Interviewer: The target is a bacterial DUF5655 domain-containing protein: MSGNGGATAEIESFIAEWAGDTEPMRQWFERFYLQLKELADVELQFAARPGVSYSMRPKHARQKDRDLFAIVDVIDDDPAARWLSVCFYEDMITDPDERGELIPGGLAGSDGYCFDMFEDDEKLAHYLMARIAEAAVSASR

The starting design is a 67-residue minibinder: SSEEALEKLINYSKSFPYIKDLIKEKYEKFGEQLDEPIQFIVKEIEEEIPFAPYILHLVKKFLERMN

The predicted pose of the binder on its target:
């Protein structure tokens, strides 16, 4: 029973205090959080920058060179219309539906691959949950 | 200062001409409204320089949504 603590109290406080008409984004951010929290040997980091972004960053205990396998950001420039950016190292995931965007060299010299969720889109959210699981498996190797 | 932060952001974005031009365009239109966001963005870049291209990608998306 290890590796899941990290910033969980801080993330849960942020979710509990999330108000306004951005509730669908809160719901999906919480779903991604719960998915990550329940993974074995995963530790979460959280960087709160009110008015800019809130960044949740999982790391698997087996990762040696990278400090994360995903970046789940809440973009908070308009707290009444928050949106989610979910990013990965390109080599840790696949994108069979071609929903993402390549960010050359974006993660410390490695290519990043990012997805934007601007509105309540259940299909995209489940697609991203599959990408998160894929990245976690890659990180565990 | 706000002026220093803007100049830093322009410099950090010089390898990304579209993002650089977008920053200049939006600053001309919105002015002081962007001062605080720019200061926070520059701070984030400076705290994680190797992730600067990712942070600039987020800046691009943020600015593109401004009308």
């Amino acid at each position: 029973m290890s590796g899941n603590g990290g910033a969980t109290a801080e993330i849960e406080s942020f979710i509990a205090e999330w108000a306004g008409d951005t509730e669908p984004m809160r719901q999906w951010f919480e779903r991604f959080y719960l998915q990550l929290k329940e993974l074995a040997d995963v530790e979460l980091q959280f960087a709160a920058r009110p008015g800019v972004s809130y960044s949740m960053r999982p790391k698997h205990a087996r990762q040696k060179d990278r400090d994360l396998f995903a970046i789940v950001d809440v973009i908070d420039d308009d707290p009444a219309a928050r949106w989610l950016s979910v990013c990965f190292y390109e080599d840790m995931i696949t994108d069979p539906d071609e929903r993402g965007e390549l960010i050359p060299g974006g993660l410390a010299g490695s290519d990043g691959y990012c997805f934007d969720m601007f509105e309540d889109d259940e299909k995209l959210a489940h697609y991203l949950m599959a990408r998160i699981a894929e990245a976690a498996v890659s990180a565990s190797r | 200062s706000s002026e220093e932060a803007l100049e830093k952001l322009i410099n950090y974005s010089k390898s990304f001409p579209y993002i650089k031009d977008l920053i200049k365009e939006k600053y001309e239109k919105f002015g002081e409204q962007l001062d605080e966001p720019i200061q926070f963005i520059v701070k984030e870049i400076e705290e994680e320089i190797p992730f600067a291209p990712y942070i600039l990608h987020l800046v691009k998306k943020f600015l593109e949504r401004m009308n």

Where do they meet?

Designer: The binder's helices 3 and 4 and their connecting loop lie against the target's strands and loops. The target offers nonpolar side chains such as Ile71, Ile75 and Ile103, basic Arg49 and Arg57, acidic Asp73, Glu101 and Asp116, and a loop from Pro104 to Gly109. Every structure and binding outcome here is computed rather than measured.

Interviewer: The binder's His57 rests against the target's Ile103. Does H57N outperform the starting design?

Designer: No, it is predicted to underperform badly, and no reliable pose emerges. Asparagine may be too small and polar to cover Ile103 as a ring does. The start remains the working design.

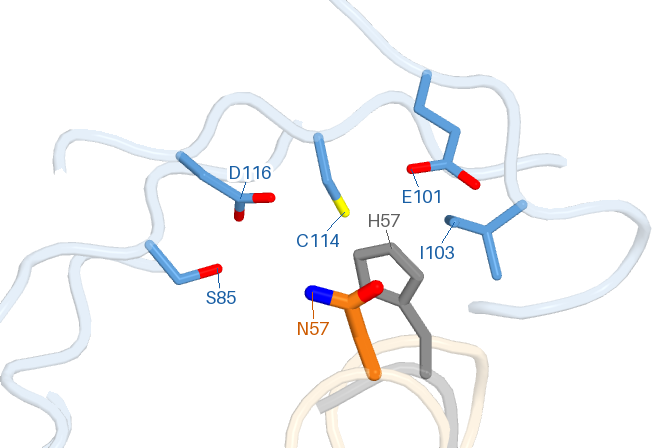
H57N laid onto the earlier pose, with the old side chain gray, the new one orange, and target residues including Ile103 blue. Dashes in these pictures mark polar contacts in a single prediction; some don't hold up in repeat predictions, and the text doesn't count them.

Interviewer: Binder residues Glu44, Glu48 and Pro53 meet the target's Arg49, Arg57 and Gly106, respectively. Are E44M, E48K and P53T together likely to make it stickier?

Designer: No, it is expected to be less sticky. Its placement is uncertain, but lysine replaces Arg57's salt-bridge partner with a like charge, which could contribute.

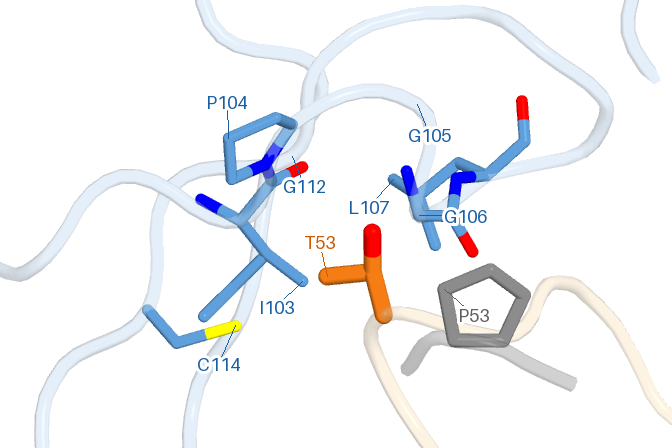
P53T laid onto the earlier pose, near the target's Gly105 and Gly106.

Interviewer: The binder's Tyr54 nestles among target residues including Ile71 and Cys87 and hydrogen-bonds to Asp73. Phe62 touches the target's Asp77, and Arg65 its Trp83 and Phe118. Do Y54K, F62L and R65K improve binding?

Designer: No, predicted binding declines, with no dependable pose. Lysine probably fills the tyrosine's largely nonpolar niche poorly, though the three effects cannot be separated.

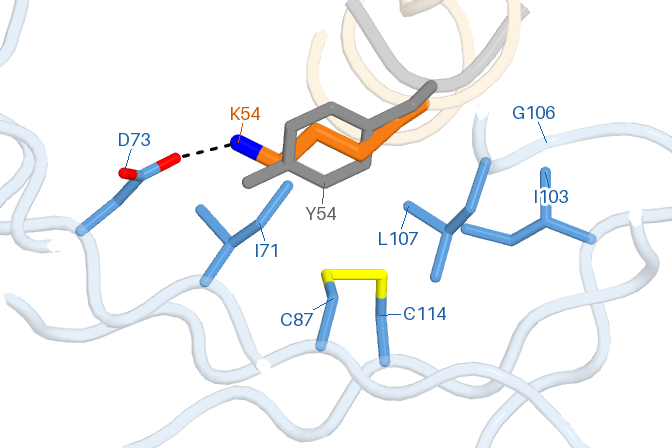
Y54K among the target's Ile71, Asp73 and Cys87.

Interviewer: The binder's Pro37 has no steady target contact, while Phe40 touches the target's Val52. Does P37Y with F40N outperform the working design?

Designer: Yes, by a wide predicted margin, and both changes carry forward. Tyr37 lies against the target's Asp77, and Asn40 still touches Val52. Tyr54 gains a hydrogen bond to the target's Ser85, while Arg65 leaves its Trp83. Tyrosine may extend the interface, and removing proline may help helix 3, but neither change is tested alone.

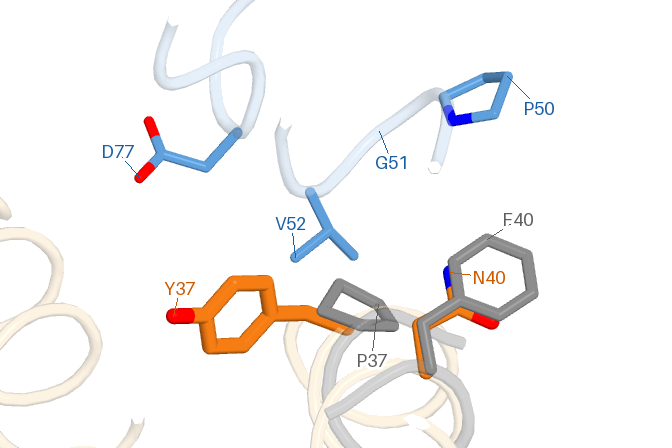
P37Y and F40N with the target's Val52 and Asp77.

Interviewer: Pro53 now lies on the target's Gly105 and Gly106, Tyr54 bonds to its Asp73 and Ser85, and Arg65 touches its Phe118. Would P53Y, Y54K and R65V make the binder stickier?

Designer: No, far less sticky in the prediction, without a trustworthy pose. Losing Tyr54's ring and hydroxyl is one plausible cause.

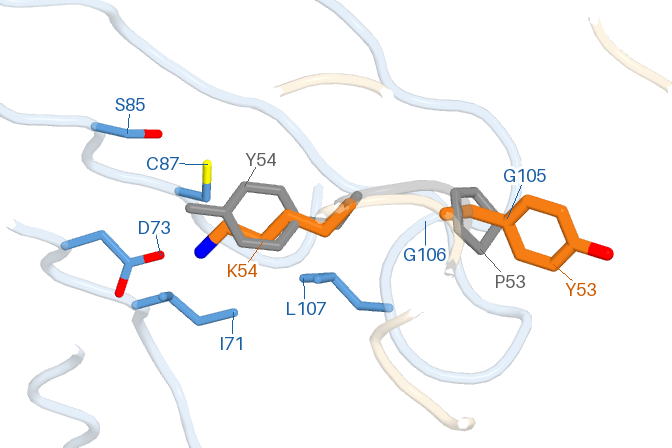
Y54K and P53Y laid onto the earlier pose, near the target's Asp73, Ser85 and Gly106.

Interviewer: The binder's Pro50 touches the target's Ala108, and their backbones share a hydrogen bond. Does P50E improve binding?

Designer: No, computed binding is on a par, so the working design stands. Glutamate keeps both contacts, though Tyr54 loses the target's Leu107. A backbone bond presumably depends little on the side chain.

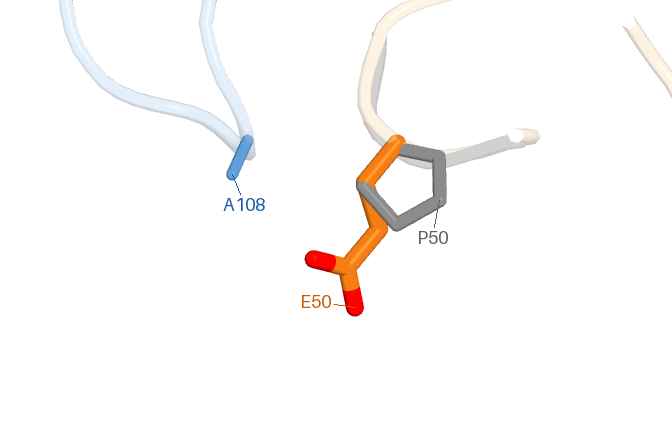
P50E beside the target's Ala108.

Interviewer: Take that same proline, plus Arg65 on the target's Phe118. Does P50Y with R65V outperform the working design?

Designer: No, it is predicted to fall far behind. The pose changes, with Tyr50 against the target's Arg57, Leu68, Ile71, Leu107 and Ala108, and Val65 lacking steady contact. The added packing apparently cannot offset what is lost.

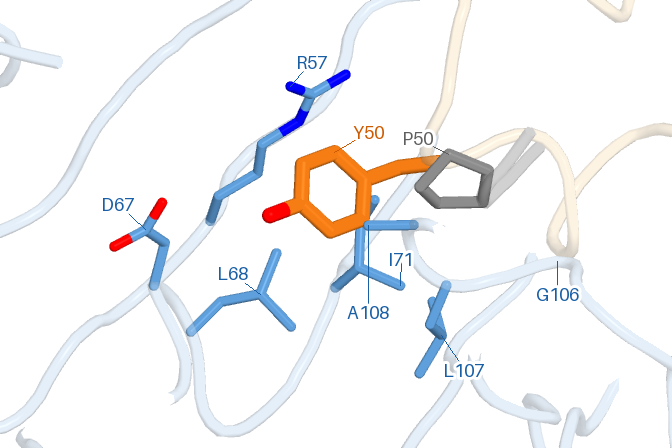
P50Y near the target's Arg57, Leu68 and Ile71, with the old binder laid onto the new pose.

Interviewer: The binder's Lys61 lies against the target's Trp83 and forms salt bridges with its Glu101 and Asp116. Glu44 meets the target's Arg49, and Pro53 its glycines. Are E44Y, P53T and K61E likely to add stickiness?

Designer: No, a large loss is expected. Tyr44 bonds to the backbone of the target's Pro50, and Thr53 touches its Pro104 and Gly105. Glu61 sits close to Asp116, so repulsion probably replaces attraction there.

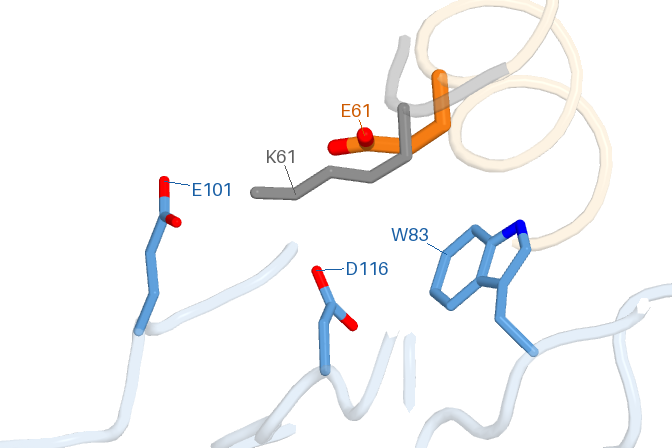
K61E with the target's Trp83, Glu101 and Asp116.

Interviewer: Do L58M and K61N improve binding? They replace Leu58, on the target's Ile75, and that same bridging lysine.

Designer: No, modelled binding declines sharply. Met58 still touches Ile75, while Asn61 hydrogen-bonds to the target's Asp116 and meets its Phe118. A neutral amide seems a poor substitute for the positive charge, although methionine may share the blame.

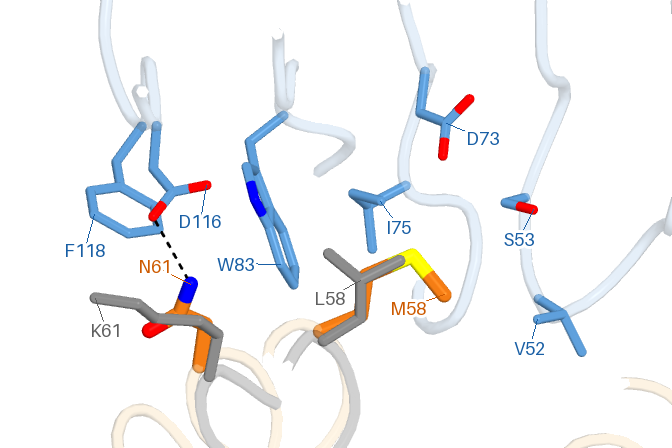
K61N and L58M with the target's Ile75, Asp116 and Phe118.

Interviewer: Glu48 pairs with the target's Arg57, Phe51 touches its Leu68, Leu107 and Ala108, and Tyr54 fills the niche by its Asp73. Does a variant with E48Y, F51M and Y54L perform better?

Designer: No, much worse by prediction. On the target, Tyr48 only grazes Ala108, Met51 keeps just Leu107, and Leu54 just Gly106. The combined loss of packing and polar bonds likely explains it.

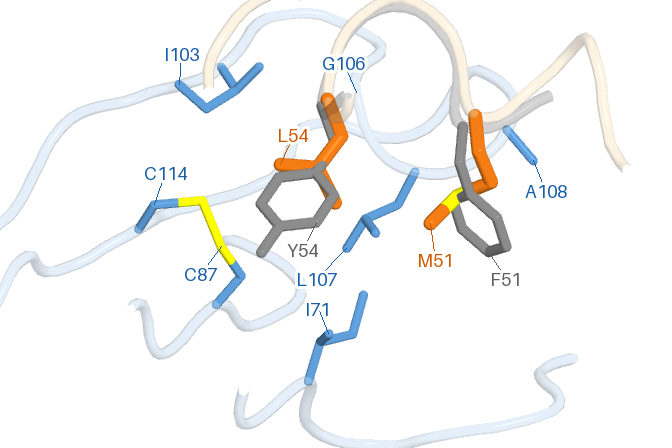
Y54L and F51M near the target's Ile71, Gly106 and Leu107.

Interviewer: The binder's Ile55, in helix 4, makes no lasting target contact. Is I55Y likely to be stickier?

Designer: Yes, it is predicted to be stickier and joins the working design. Tyr55 hydrogen-bonds to the target's Arg49, whose salt bridge with the binder's Glu47 gives way to one with Glu44. Binder residues Ile41 and Glu44 replace Asn40 on the target's Val52. Tyrosine's reach and hydroxyl probably supply what isoleucine cannot.

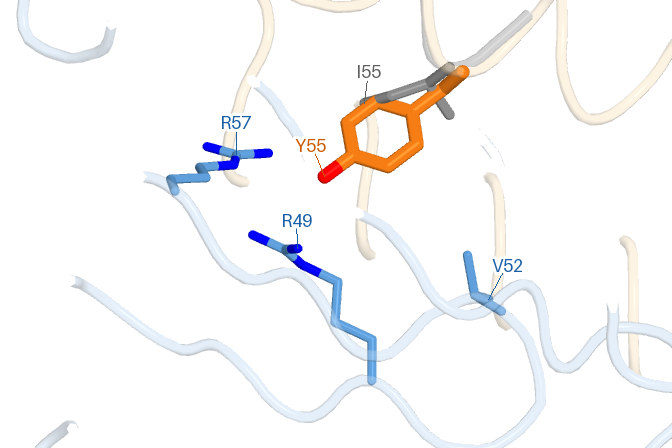
I55Y with the target's Arg49, Val52 and Arg57.

Interviewer: The binder's Arg65 still leans on the target's Phe118. Does R65E improve binding?

Designer: No, predicted binding drops steeply. Glu65 finds no stable partner, and Tyr54 loses its bond to the target's Ser85. Arginine's long, positive side chain may suit an aromatic neighbour with acids nearby.

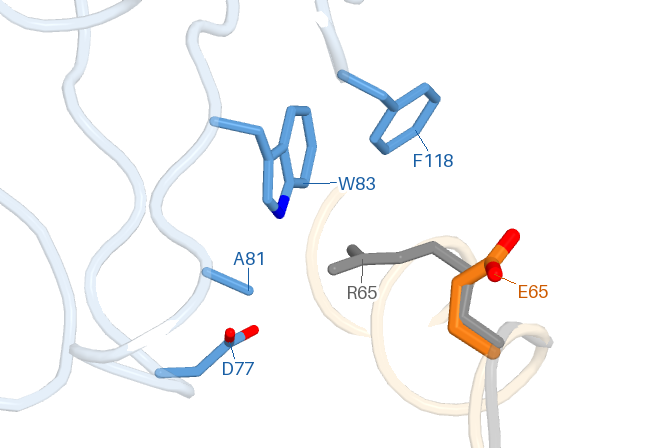
R65E near the target's Asp77, Trp83 and Phe118.

Interviewer: Binder residues Glu44, His57 and Leu58 contact the target's Arg49, Ile103 and Ile75, respectively. Do E44D, H57Y and L58Q outperform the working design?

Designer: No, they are computed to underperform greatly. Asp44 keeps the salt bridge, Tyr57 adds the target's Glu101, and Gln58 bonds to its Asp73, while Tyr54's bond to its Ser85 disappears. These contacts hardly explain so large a drop, though burying a polar glutamine could be costly.

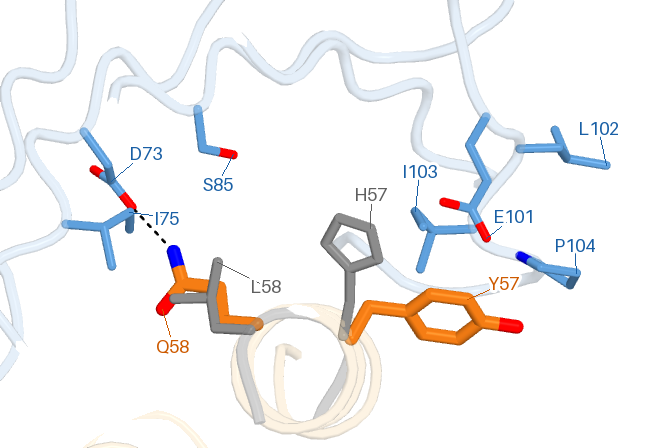
H57Y and L58Q with the target's Asp73, Ile75 and Ile103.

Interviewer: Pro50 holds the target's Ala108, and Phe51 covers its nonpolar patch around Leu68 and Ile71. Would P50Y with F51T make the binder stickier?

Designer: No, the prediction is less sticky. Tyr50 makes backbone bonds to the target's Ala108 and Gly109, and Thr51 bonds to Ala108's backbone. The phenylalanine's packing is gone, and this pair may not make up for it.

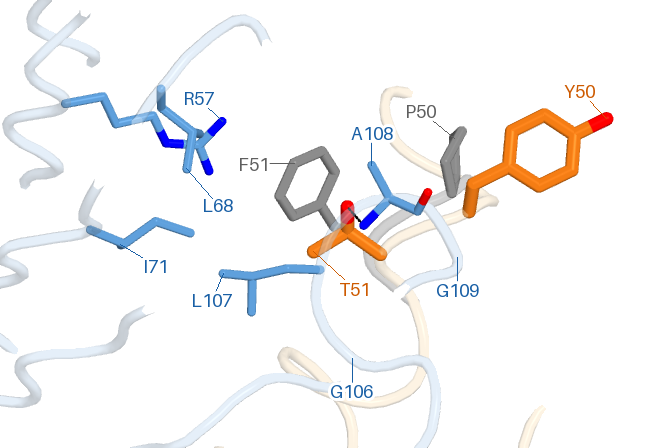
F51T and P50Y near the target's Leu68, Ala108 and Gly109.

Interviewer: E44A, P50E and F51D replace those same loop residues, plus a glutamate paired with the target's Arg49. Does binding improve?

Designer: Yes, predicted binding improves, and all three carry forward. Glu50 and Asp51 both hydrogen-bond to the target's Ala108 backbone. Ala44 still touches Arg49, the binder's Glu47 regains its salt bridge there, and Tyr55 reaches the target's Val52. A more acidic loop may suit the target's arginines, but no single change can take the credit.

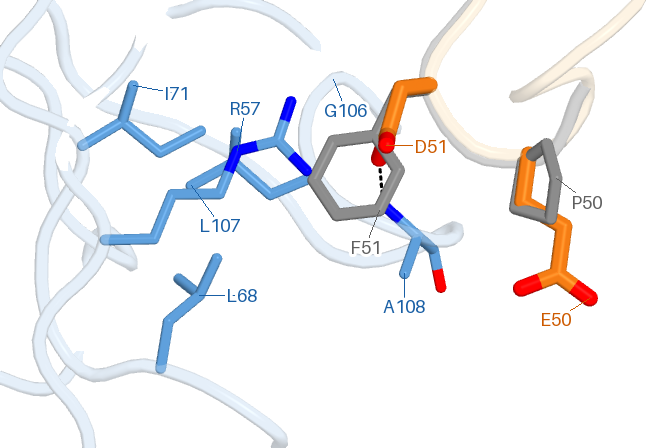
P50E and F51D near the target's Arg57 and Ala108.

Interviewer: Pro53 sits on the target's glycines, Phe62 on its Asp77, and Arg65 on its Phe118. Do P53L, F62I and R65M outperform the working design?

Designer: No, they are predicted to do far worse, and the pose is unresolved. Leucine might crowd the target's loop, or the end of helix 4 might lose its hold.

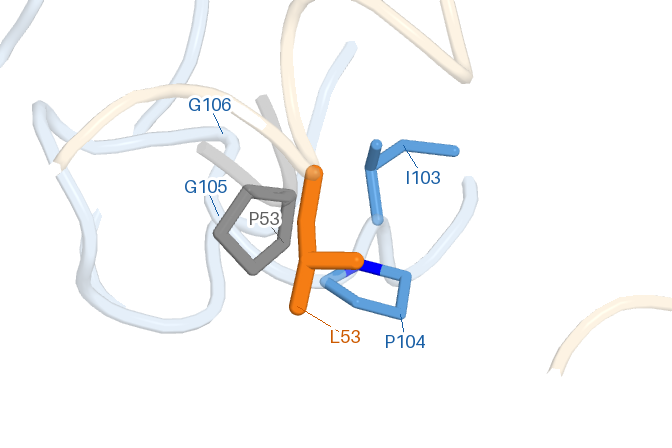
P53L beside the target's Gly105 and Gly106.

Interviewer: Glu50 bonds to the target's Ala108, and His57 covers its Ile103. Are E50W and H57F likely to make the binder stickier?

Designer: No, expected stickiness is about unchanged, and neither is kept. Trp50's backbone bonds to the target's Gly109, and Phe57 covers its Ile103 and Pro104, while the binder's Lys60 loses its salt bridge. Gains and losses may cancel.

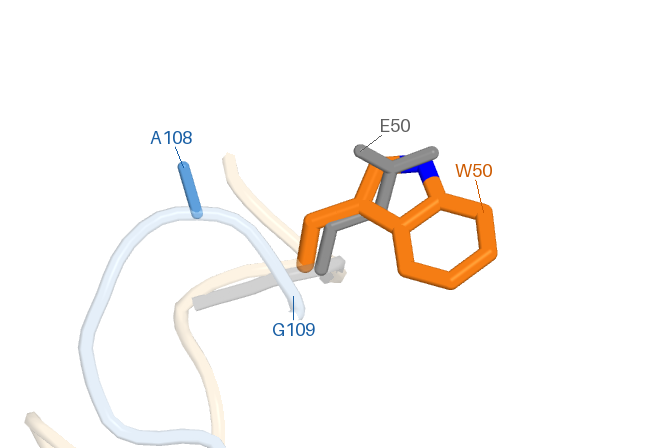
E50W with the target's Ala108 and Gly109.

Interviewer: In the working design, that salt bridge joins Lys60 to the target's Glu101. Does K60T improve binding?

Designer: No, modelled binding is comparable, so lysine stays. Thr60 has no steady contact, and the target's Asp116 trades the binder's Lys61 for a hydrogen bond with His57. Lys60's bridge seems dispensable, perhaps because Lys61 also pairs with Glu101.

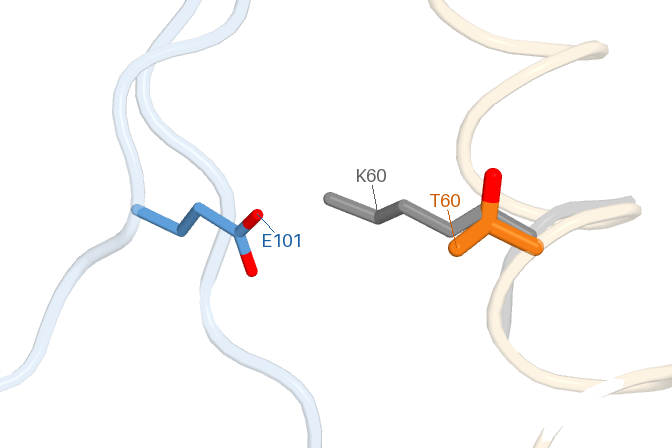
K60T near the target's Glu101.

Interviewer: Which design comes out best overall?

Designer: The one with P37Y, F40N, E44A, P50E, F51D and I55Y, which has a confidently modelled interface and is predicted to bind far better than the start: SSEEALEKLINYSKSFPYIKDLIKEKYEKFGEQLDEYIQNIVKAIEEEIEDAPYYLHLVKKFLERMN

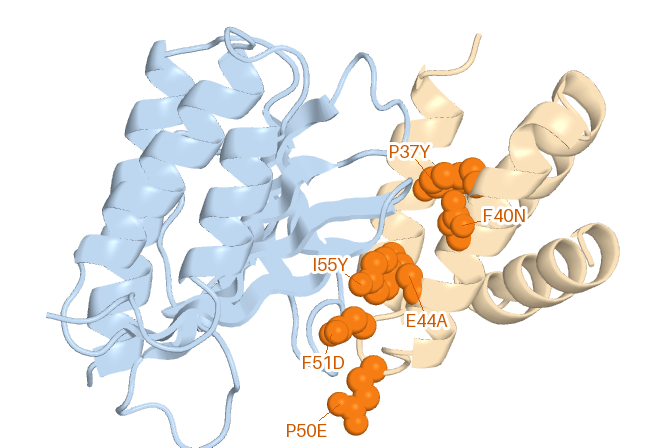
The final complex, with the target pale blue, the binder pale orange, and side chains that differ from the start as orange spheres.

Interviewer: What does this target want from a binder?

Designer: On helix 4, the predictions favor a tyrosine at 55 reaching the target's Arg49, a ring such as histidine at 57 over its Ile103, and arginine at 65 against its Phe118. Combined changes also suggest keeping Tyr54 by the target's Asp73 and Ser85, Leu58 on its Ile75, and a positive Lys61 by its Glu101 and Asp116.

Elsewhere on the binder, they favor Tyr37 with Asn40, and Ala44 with an acidic loop that bonds to the target's Ala108 backbone. Positions 50 and 60 tolerate some variety, though both Tyr50 variants fare worse. The predictions argue against acids at 61 or 65, asparagine at 57, and combinations that remove Pro53 or Tyr54.